Substitutions in a nanobody against a heavy-metal-associated domain

The target was a heavy-metal-associated domain-containing protein from Thermotogota, possibly just one domain of it: MADQSEVKVPDMSCNHCVKRISNALKEGGIETFHIDLEKKEVRVNTTQLREVLHILEKIDYPGSVSK

The starting binder was this nanobody: QVQLVESGGGLVQAGGSLRLSCAVSGRTSLTYATGWFRQAPGKEREFVATIRYLTGRTLYADSVKGRFTISRDTAKNMVFLQMNSLKIEDTALYYCAVLLQASRKWRTSEKDYAYWGQGTQVTVSS

Predicted starting complex, target first:
Amino acid sequence: MADQSEVKVPDMSCNHCVKRISNALKEGGIETFHIDLEKKEVRVNTTQLREVLHILEKIDYPGSVSK
Amino acid sequence: QVQLVESGGGLVQAGGSLRLSCAVSGRTSLTYATGWFRQAPGKEREFVATIRYLTGRTLYADSVKGRFTISRDTAKNMVFLQMNSLKIEDTALYYCAVLLQASRKWRTSEKDYAYWGQGTQVTVSS
């Protein structure tokens, strides 16, 4: 069981947003993630957290670490 | 959870320069952006500048554009405010503060910032 981090993405508002984020993560080499539209969160392996945050910022869906 | 300490304030003549530092410690991974605010006597605390930690993108209050530069050193968890061409009107207690939540919209209201330093005084004399 790998350490995972939750990333809040407040601007993720619809299924189109989910698809755009999913595609960007895959394109960036992030193979393991889960997107929860209702919570506006992306769960990723902690070792990839910095790269995920960079990818999200680049596509204008900025994210921040959940408490 | 996140602690901030400002330094670098002092007395400076109008037209002069001063560099403020903000040391950020604790759970620094929670930080989306760090901003500078200031409060002159008898006035409300006002936004000065903010920097998004990951990308280095910045926003400035109109009153300081072209004179102040915010920057960061990600390795040392430091944020700086370079203040040039200082005016008497820049006299204030300067605070750094941390924004936790990311968003497309720039957040310039003090109520959006979660953790605050104790401030460092800047006094500009003629």
């Amino acid at each position: 069981m790998a350490d995972q981090s939750e990333v809040k993405v407040p601007d993720m508002s619809c299924n189109h947003c989910v698809k755009r984020i999913s595609n960007a993560l895959k394109e960036g080499g992030i193979e393991t993630f889960h997107i929860d539209l209702e919570k506006k969160e992306v769960r990723v392996n902690t070792t990839q957290l910095r790269e995920v945050l960079h990818i999200l910022e680049k596509i204008d869906y900025p994210g921040s670490v959940s408490k | 959870q996140v602690q901030l300490v400002e330094s670098g304030g002092g007395l400076v003549q109008a037209g002069g320069s001063l560099r403020l530092s903000c040391a950020v410690s604790g759970r620094t991974s929670l930080t989306y952006a760090t901003g500078w605010f200031r409060q002159a006597p008898g006035k409300e605390r006002e936004f000065v500048a903010t920097i998004r930690y990951l990308t280095g993108r910045t926003l400035y209050a109109d009153s300081v554009k072209g004179r102040f530069t915010i920057s960061r050193d990600t390795a040392k968890n430091m944020v700086f405010l370079q203040m040039n061409s200082l005016k008497i009107e820049d006299t204030a207690l300067y605070y750094c503060a941390v924004l936790l939540q990311a968003s497309r919209k720039w957040r310039t209201s003090e109520k959006d910032y979660a953790y605050w330093g104790q401030g460092t005084q800047v006094t500009v004399s003629s």

With each chain numbered sequentially, the target site comprised helical L53, H54 and E57, strand residues S64 and V65, and loops carrying P10, D11 and D60 through G63. The nanobody's CDR2 met the helix, CDR3 met the strand and loops, and CDR1 reached between them.

All structures and effects here came from computed predictions of the interface, and none was measured. Each trial altered the best design so far, which we will call the template.

Trial 1, S29D/L30P/L100E, was a predicted regression from the template. Binder P30 moved to target R50 and L53, leaving target V65 to D29, while E100 kept the backbone hydrogen bond to target S64. Binder Y32 lost its hold on target E57. Proline may have reshaped CDR1, but its effect was not isolated.

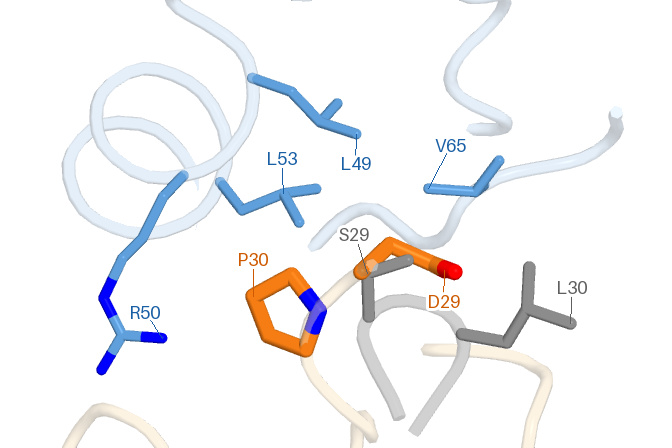
L30P and S29D, with old side chains gray, new ones orange, and target L49, R50, L53 and V65 blue. Throughout, dashed lines are the polar contacts of just the one model drawn; some don't hold up in repeat predictions, and the text doesn't count them.

In trial 2, the L30I variant was set against the template, and its predicted binding was indistinguishable. Isoleucine rested on target V65 as leucine had, suggesting that either hydrophobic shape suited this spot. Leucine stayed.

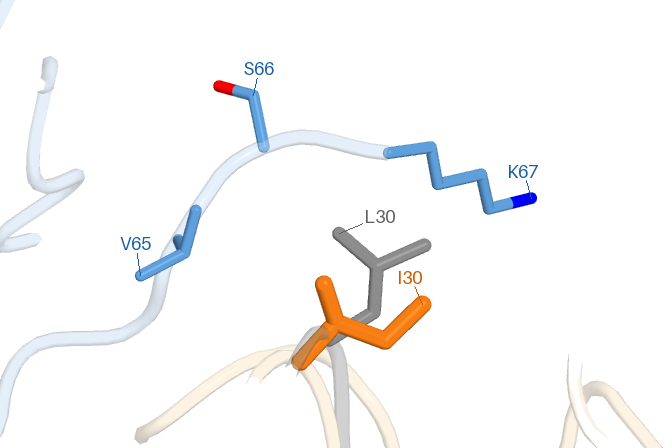
L30I beside target V65, S66 and K67.

After A102H in trial 3, the binder was expected to bind far more loosely. Alanine had nestled against target P62, G63 and S64, with a backbone hydrogen bond to S64. The variant could not be placed reliably, perhaps because a ring would not fit where the backbones met.

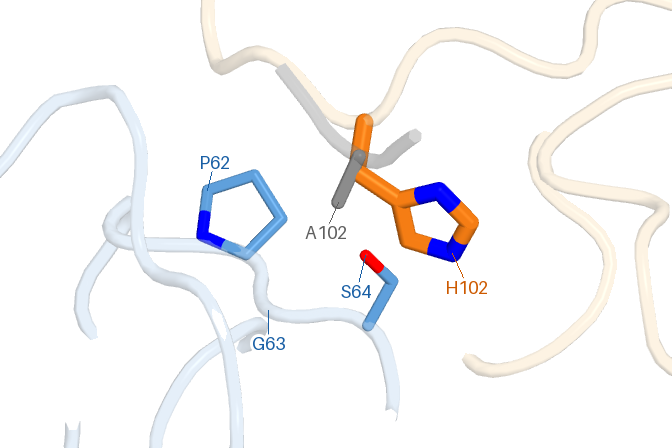
A102H with target P62, G63 and S64.

Trial 4's binder, with Y32E, was a far weaker predicted hit than the template. Tyrosine had touched target E57 and P62 and hydrogen-bonded to E57. No dependable complex emerged with glutamate, which removed the ring and probably brought two negative charges together.

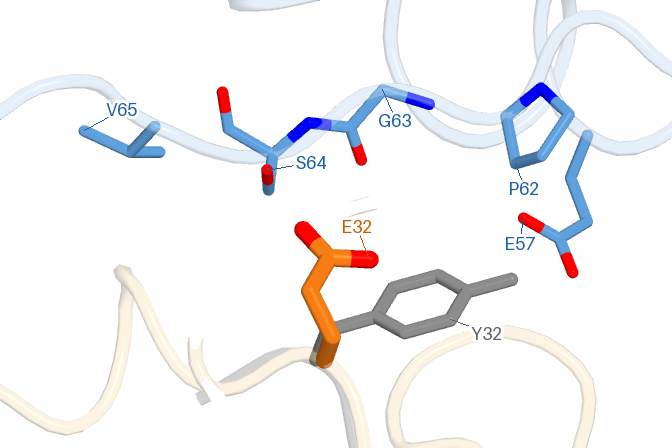
Y32E overlaid on the earlier pose, near target E57 and P62 through V65.

Trial 5, S29M/L54M/R104H, was a large computed step backward, leaving the binding geometry uncertain. Binder S29 had only grazed target V65, but L54 had leaned on target L53 and H54. Binder R104 had lain against target D11, D60, Y61 and P62, forming a salt bridge with D60. Shorter, mostly neutral histidine would struggle to replace it, although the methionines may also have mattered.

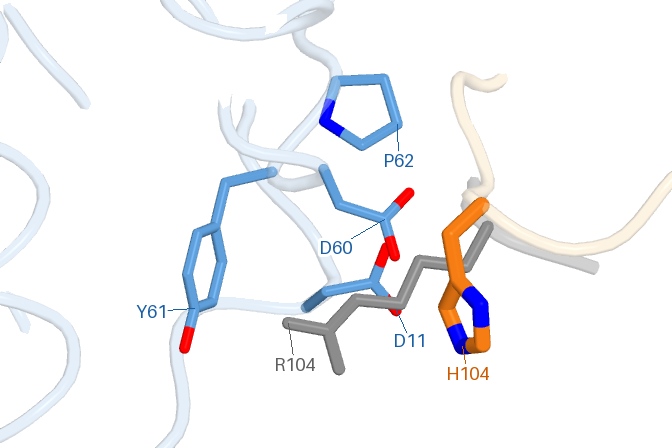
R104H with target D11, D60, Y61 and P62.

In trial 6, Y32H/L100H/R104Y was compared with the template, and its modelled binding was far inferior. There was no trustworthy arrangement to inspect. The side chains partnering target E57 and D60 had both been replaced, a plausible cost that could not be separated from that of L100H.

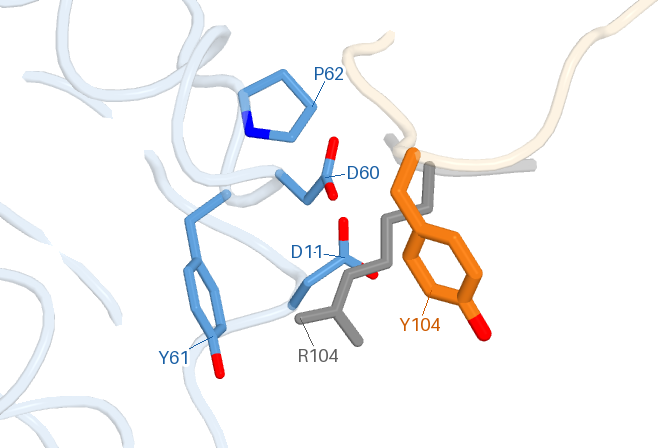
R104Y among target D11, D60, Y61 and P62.

After R104N in trial 7, the binder was predicted to hold more loosely. Asparagine preserved the hydrogen bonds to target D11 and D60 but lost the salt bridge and the contact with target Y61. Binder L30, L100 and A102 also lost contacts along the target strand, so arginine's reach and charge may have steadied the wider interface.

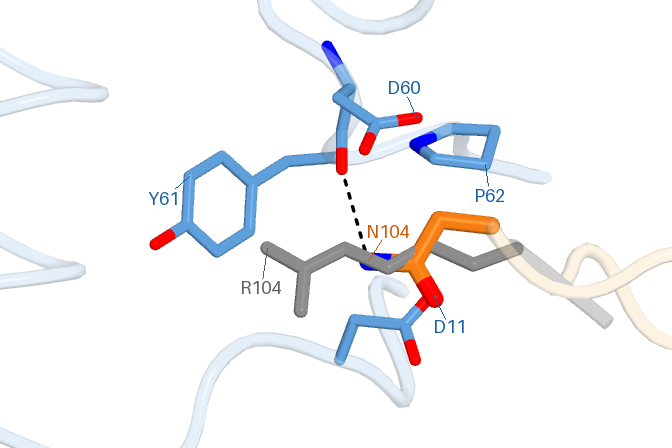
R104N beside target D11, D60, Y61 and P62.

With L100E/A102H, trial 8 gave a much weaker predicted hit. Both positions had made backbone hydrogen bonds to target S64, and now the binder found no convincing placement. A102H alone had done likewise, so histidine probably sufficed to explain the loss.

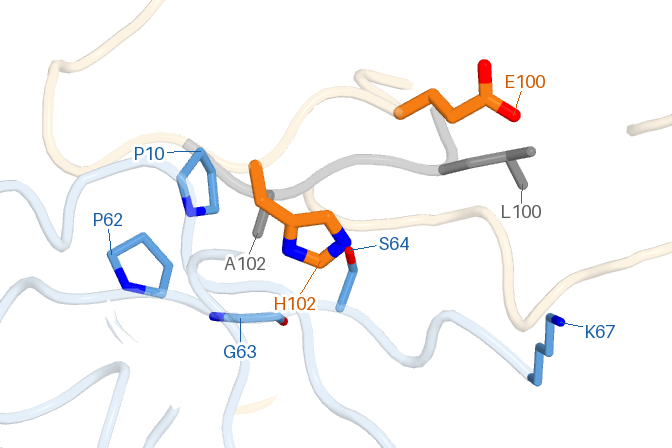
A102H and L100E with target P10, P62, G63, S64 and K67.

Trial 9, S29D alone, was a predicted improvement and became the template. Aspartate, like serine, only brushed target V65, so the contacts did not explain the gain. Its companions in trial 1 had apparently masked a useful substitution.

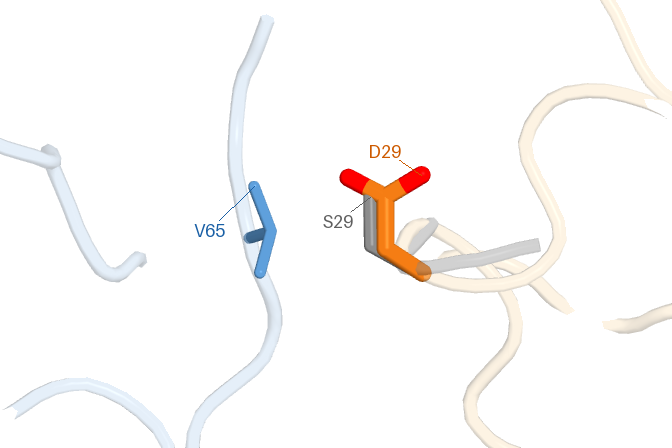
S29D near target V65.

In trial 10, T55S/L100G/A102S was set against this new template, and its computed binding was far inferior, with no reliable docking. Binder T55 had touched target E57, while L100 and A102 had bonded to target S64. Glycine may have loosened CDR3, or serine crowded alanine's niche, but neither was tested alone.

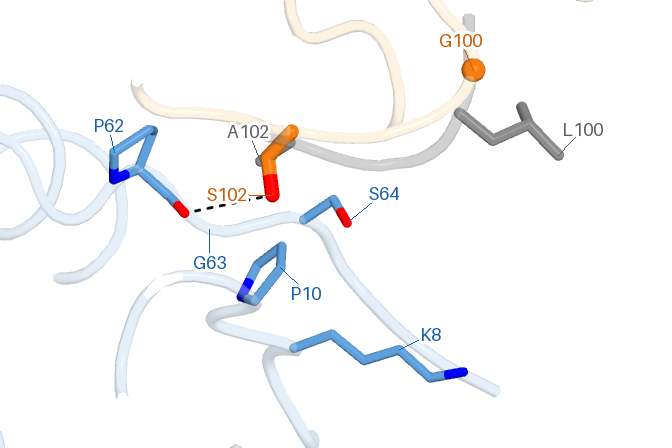
A102S and L100G with target K8, P10 and P62 through S64.

After T34V/T55S in trial 11, the binder was expected to bind tighter, and both substitutions were carried forward. Binder S55 kept threonine's contact with target E57 and added a hydrogen bond to it, although binder R104 lost one to target Y61. The new bond was a plausible benefit, but V34, with no steady target contact before or after, could have helped indirectly.

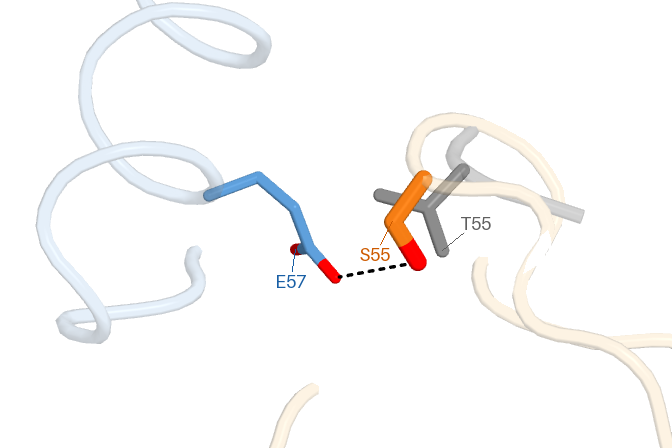
T55S beside target E57.

Trial 12's binder, with T28I/Y53M/R107A, was a stronger predicted hit and became the template. None of these positions consistently touched the target in either design, so direct contacts offered no explanation.

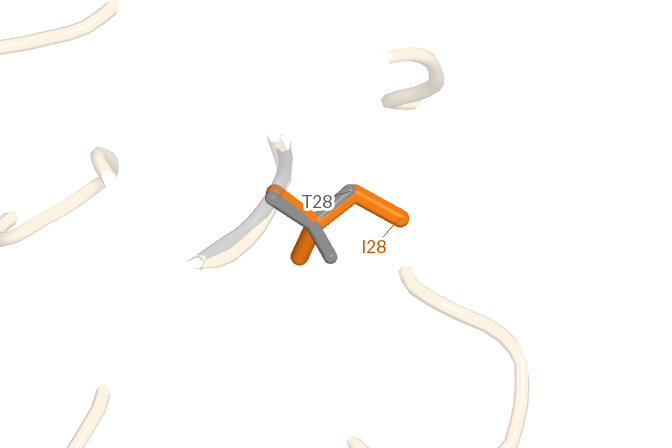
T28I, with no target residue close enough to draw.

Trial 13, Y32F, was a predicted regression. Phenylalanine still lay against target P62 but, lacking the hydroxyl, lost both the hydrogen bond and the packing with target E57. Binder L54 also left that glutamate, while R104 traded contact with target P62 for a hydrogen bond to target Y61. The ring alone appeared insufficient.

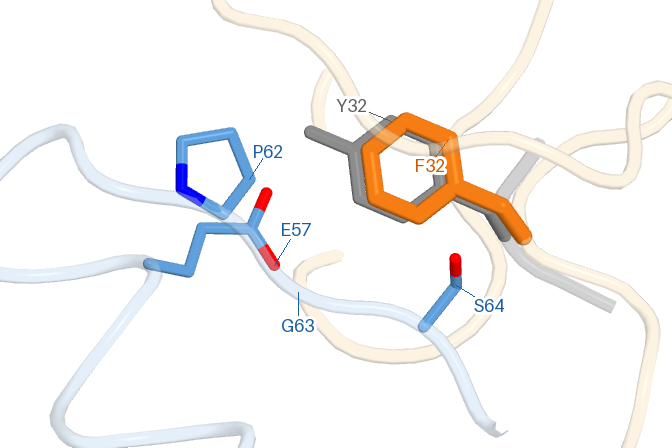
Y32F with target E57, P62, G63 and S64.

In trial 14, the R104Y variant's modelled binding was far inferior to the template's. Tyrosine kept the backbone bond to target D11 but packed only against target D60, without the salt bridge or hydrogen bond there. The binder shifted, and its L54 lost target E57. A rigid, neutral ring seemed a poor match for these acidic loops.

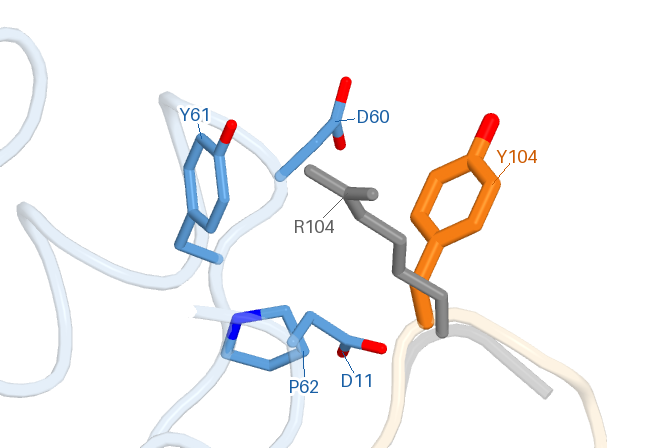
R104Y beside target D11, D60, Y61 and P62.

After I28T/D29S/S55T in trial 15, the binder was predicted to bind more loosely. Restoring these starting residues removed position 55's hydrogen bond to target E57, although binder Q101 gained contact with target P10. That fitted a role for S55, but the helpful D29 had been removed too.

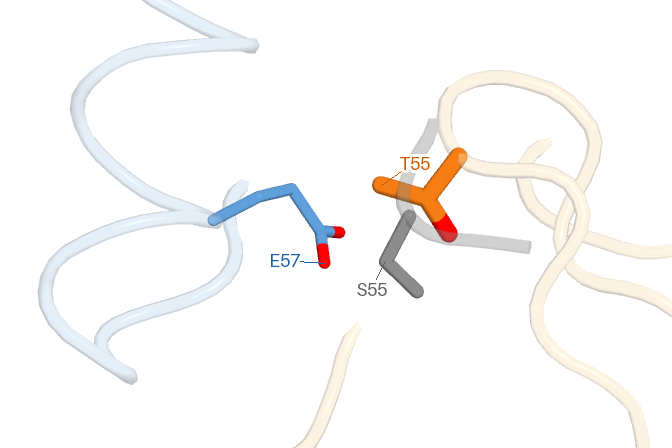
S55T beside target E57.

With S55T/R104Q, trial 16 gave a weaker computed hit. Threonine again lacked the hydrogen bond to target E57. Glutamine kept the hydrogen bonds to target D11 and D60 but gave up the salt bridge and the packing on target Y61 and P62. Binder Q101 gained target P10, and binder L54 lost target E57. Either substitution could have contributed.

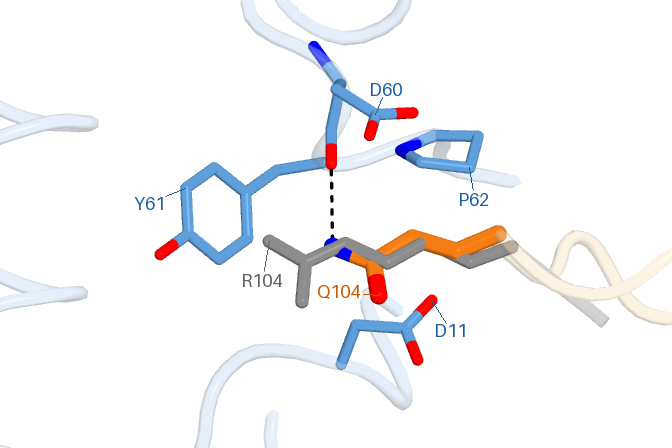
R104Q with target D11, D60, Y61 and P62.

Trial 17, L30D/L54F/L100P, was a large predicted regression, with no credible bound structure. The three leucines had met target V65, the helix and S64, respectively. Charge beside valine, extra bulk against the helix, and proline's missing backbone hydrogen were all possible causes.

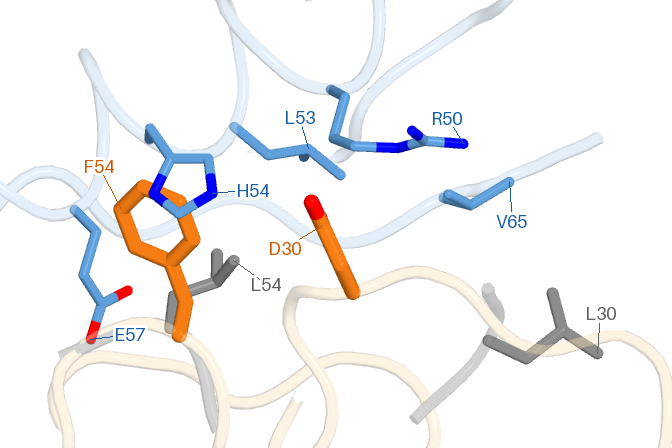
L54F and L30D overlaid on the earlier pose, with target R50, L53, H54, E57 and V65.

The best design was therefore that of trial 12, carrying T28I/S29D/T34V/Y53M/T55S/R107A. Its interface was confidently modelled, and its predicted binding was far better than at the start.

Its sequence was: QVQLVESGGGLVQAGGSLRLSCAVSGRIDLTYAVGWFRQAPGKEREFVATIRMLSGRTLYADSVKGRFTISRDTAKNMVFLQMNSLKIEDTALYYCAVLLQASRKWATSEKDYAYWGQGTQVTVSS

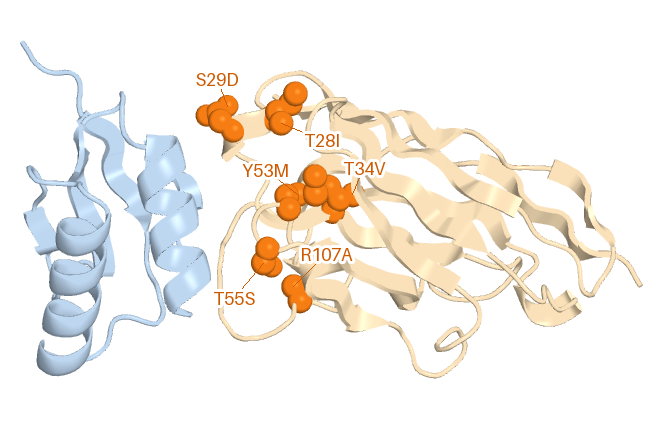
The final complex, with the target pale blue, the binder pale orange, and side chains that differ from the start as orange spheres.

So what did this target want? The predictions favored a long, positive arginine at binder position 104 to meet target D60 and its neighbors, and a small alanine at 102, where the backbone joined that of L100 in bonding to target S64. Around target E57 they favored hydroxyl donors, namely tyrosine at binder position 32 and, less certainly, serine at 55. Hydrophobic contact came from leucine or isoleucine at 30 against target V65, and leucine at 54 against the helix. They also favored binder D29 and, only as parts of combinations, I28, V34, M53 and A107, for reasons the contacts left open. They argued against bulk at 102, an acid or a bare ring at 32, and neutral replacements for R104.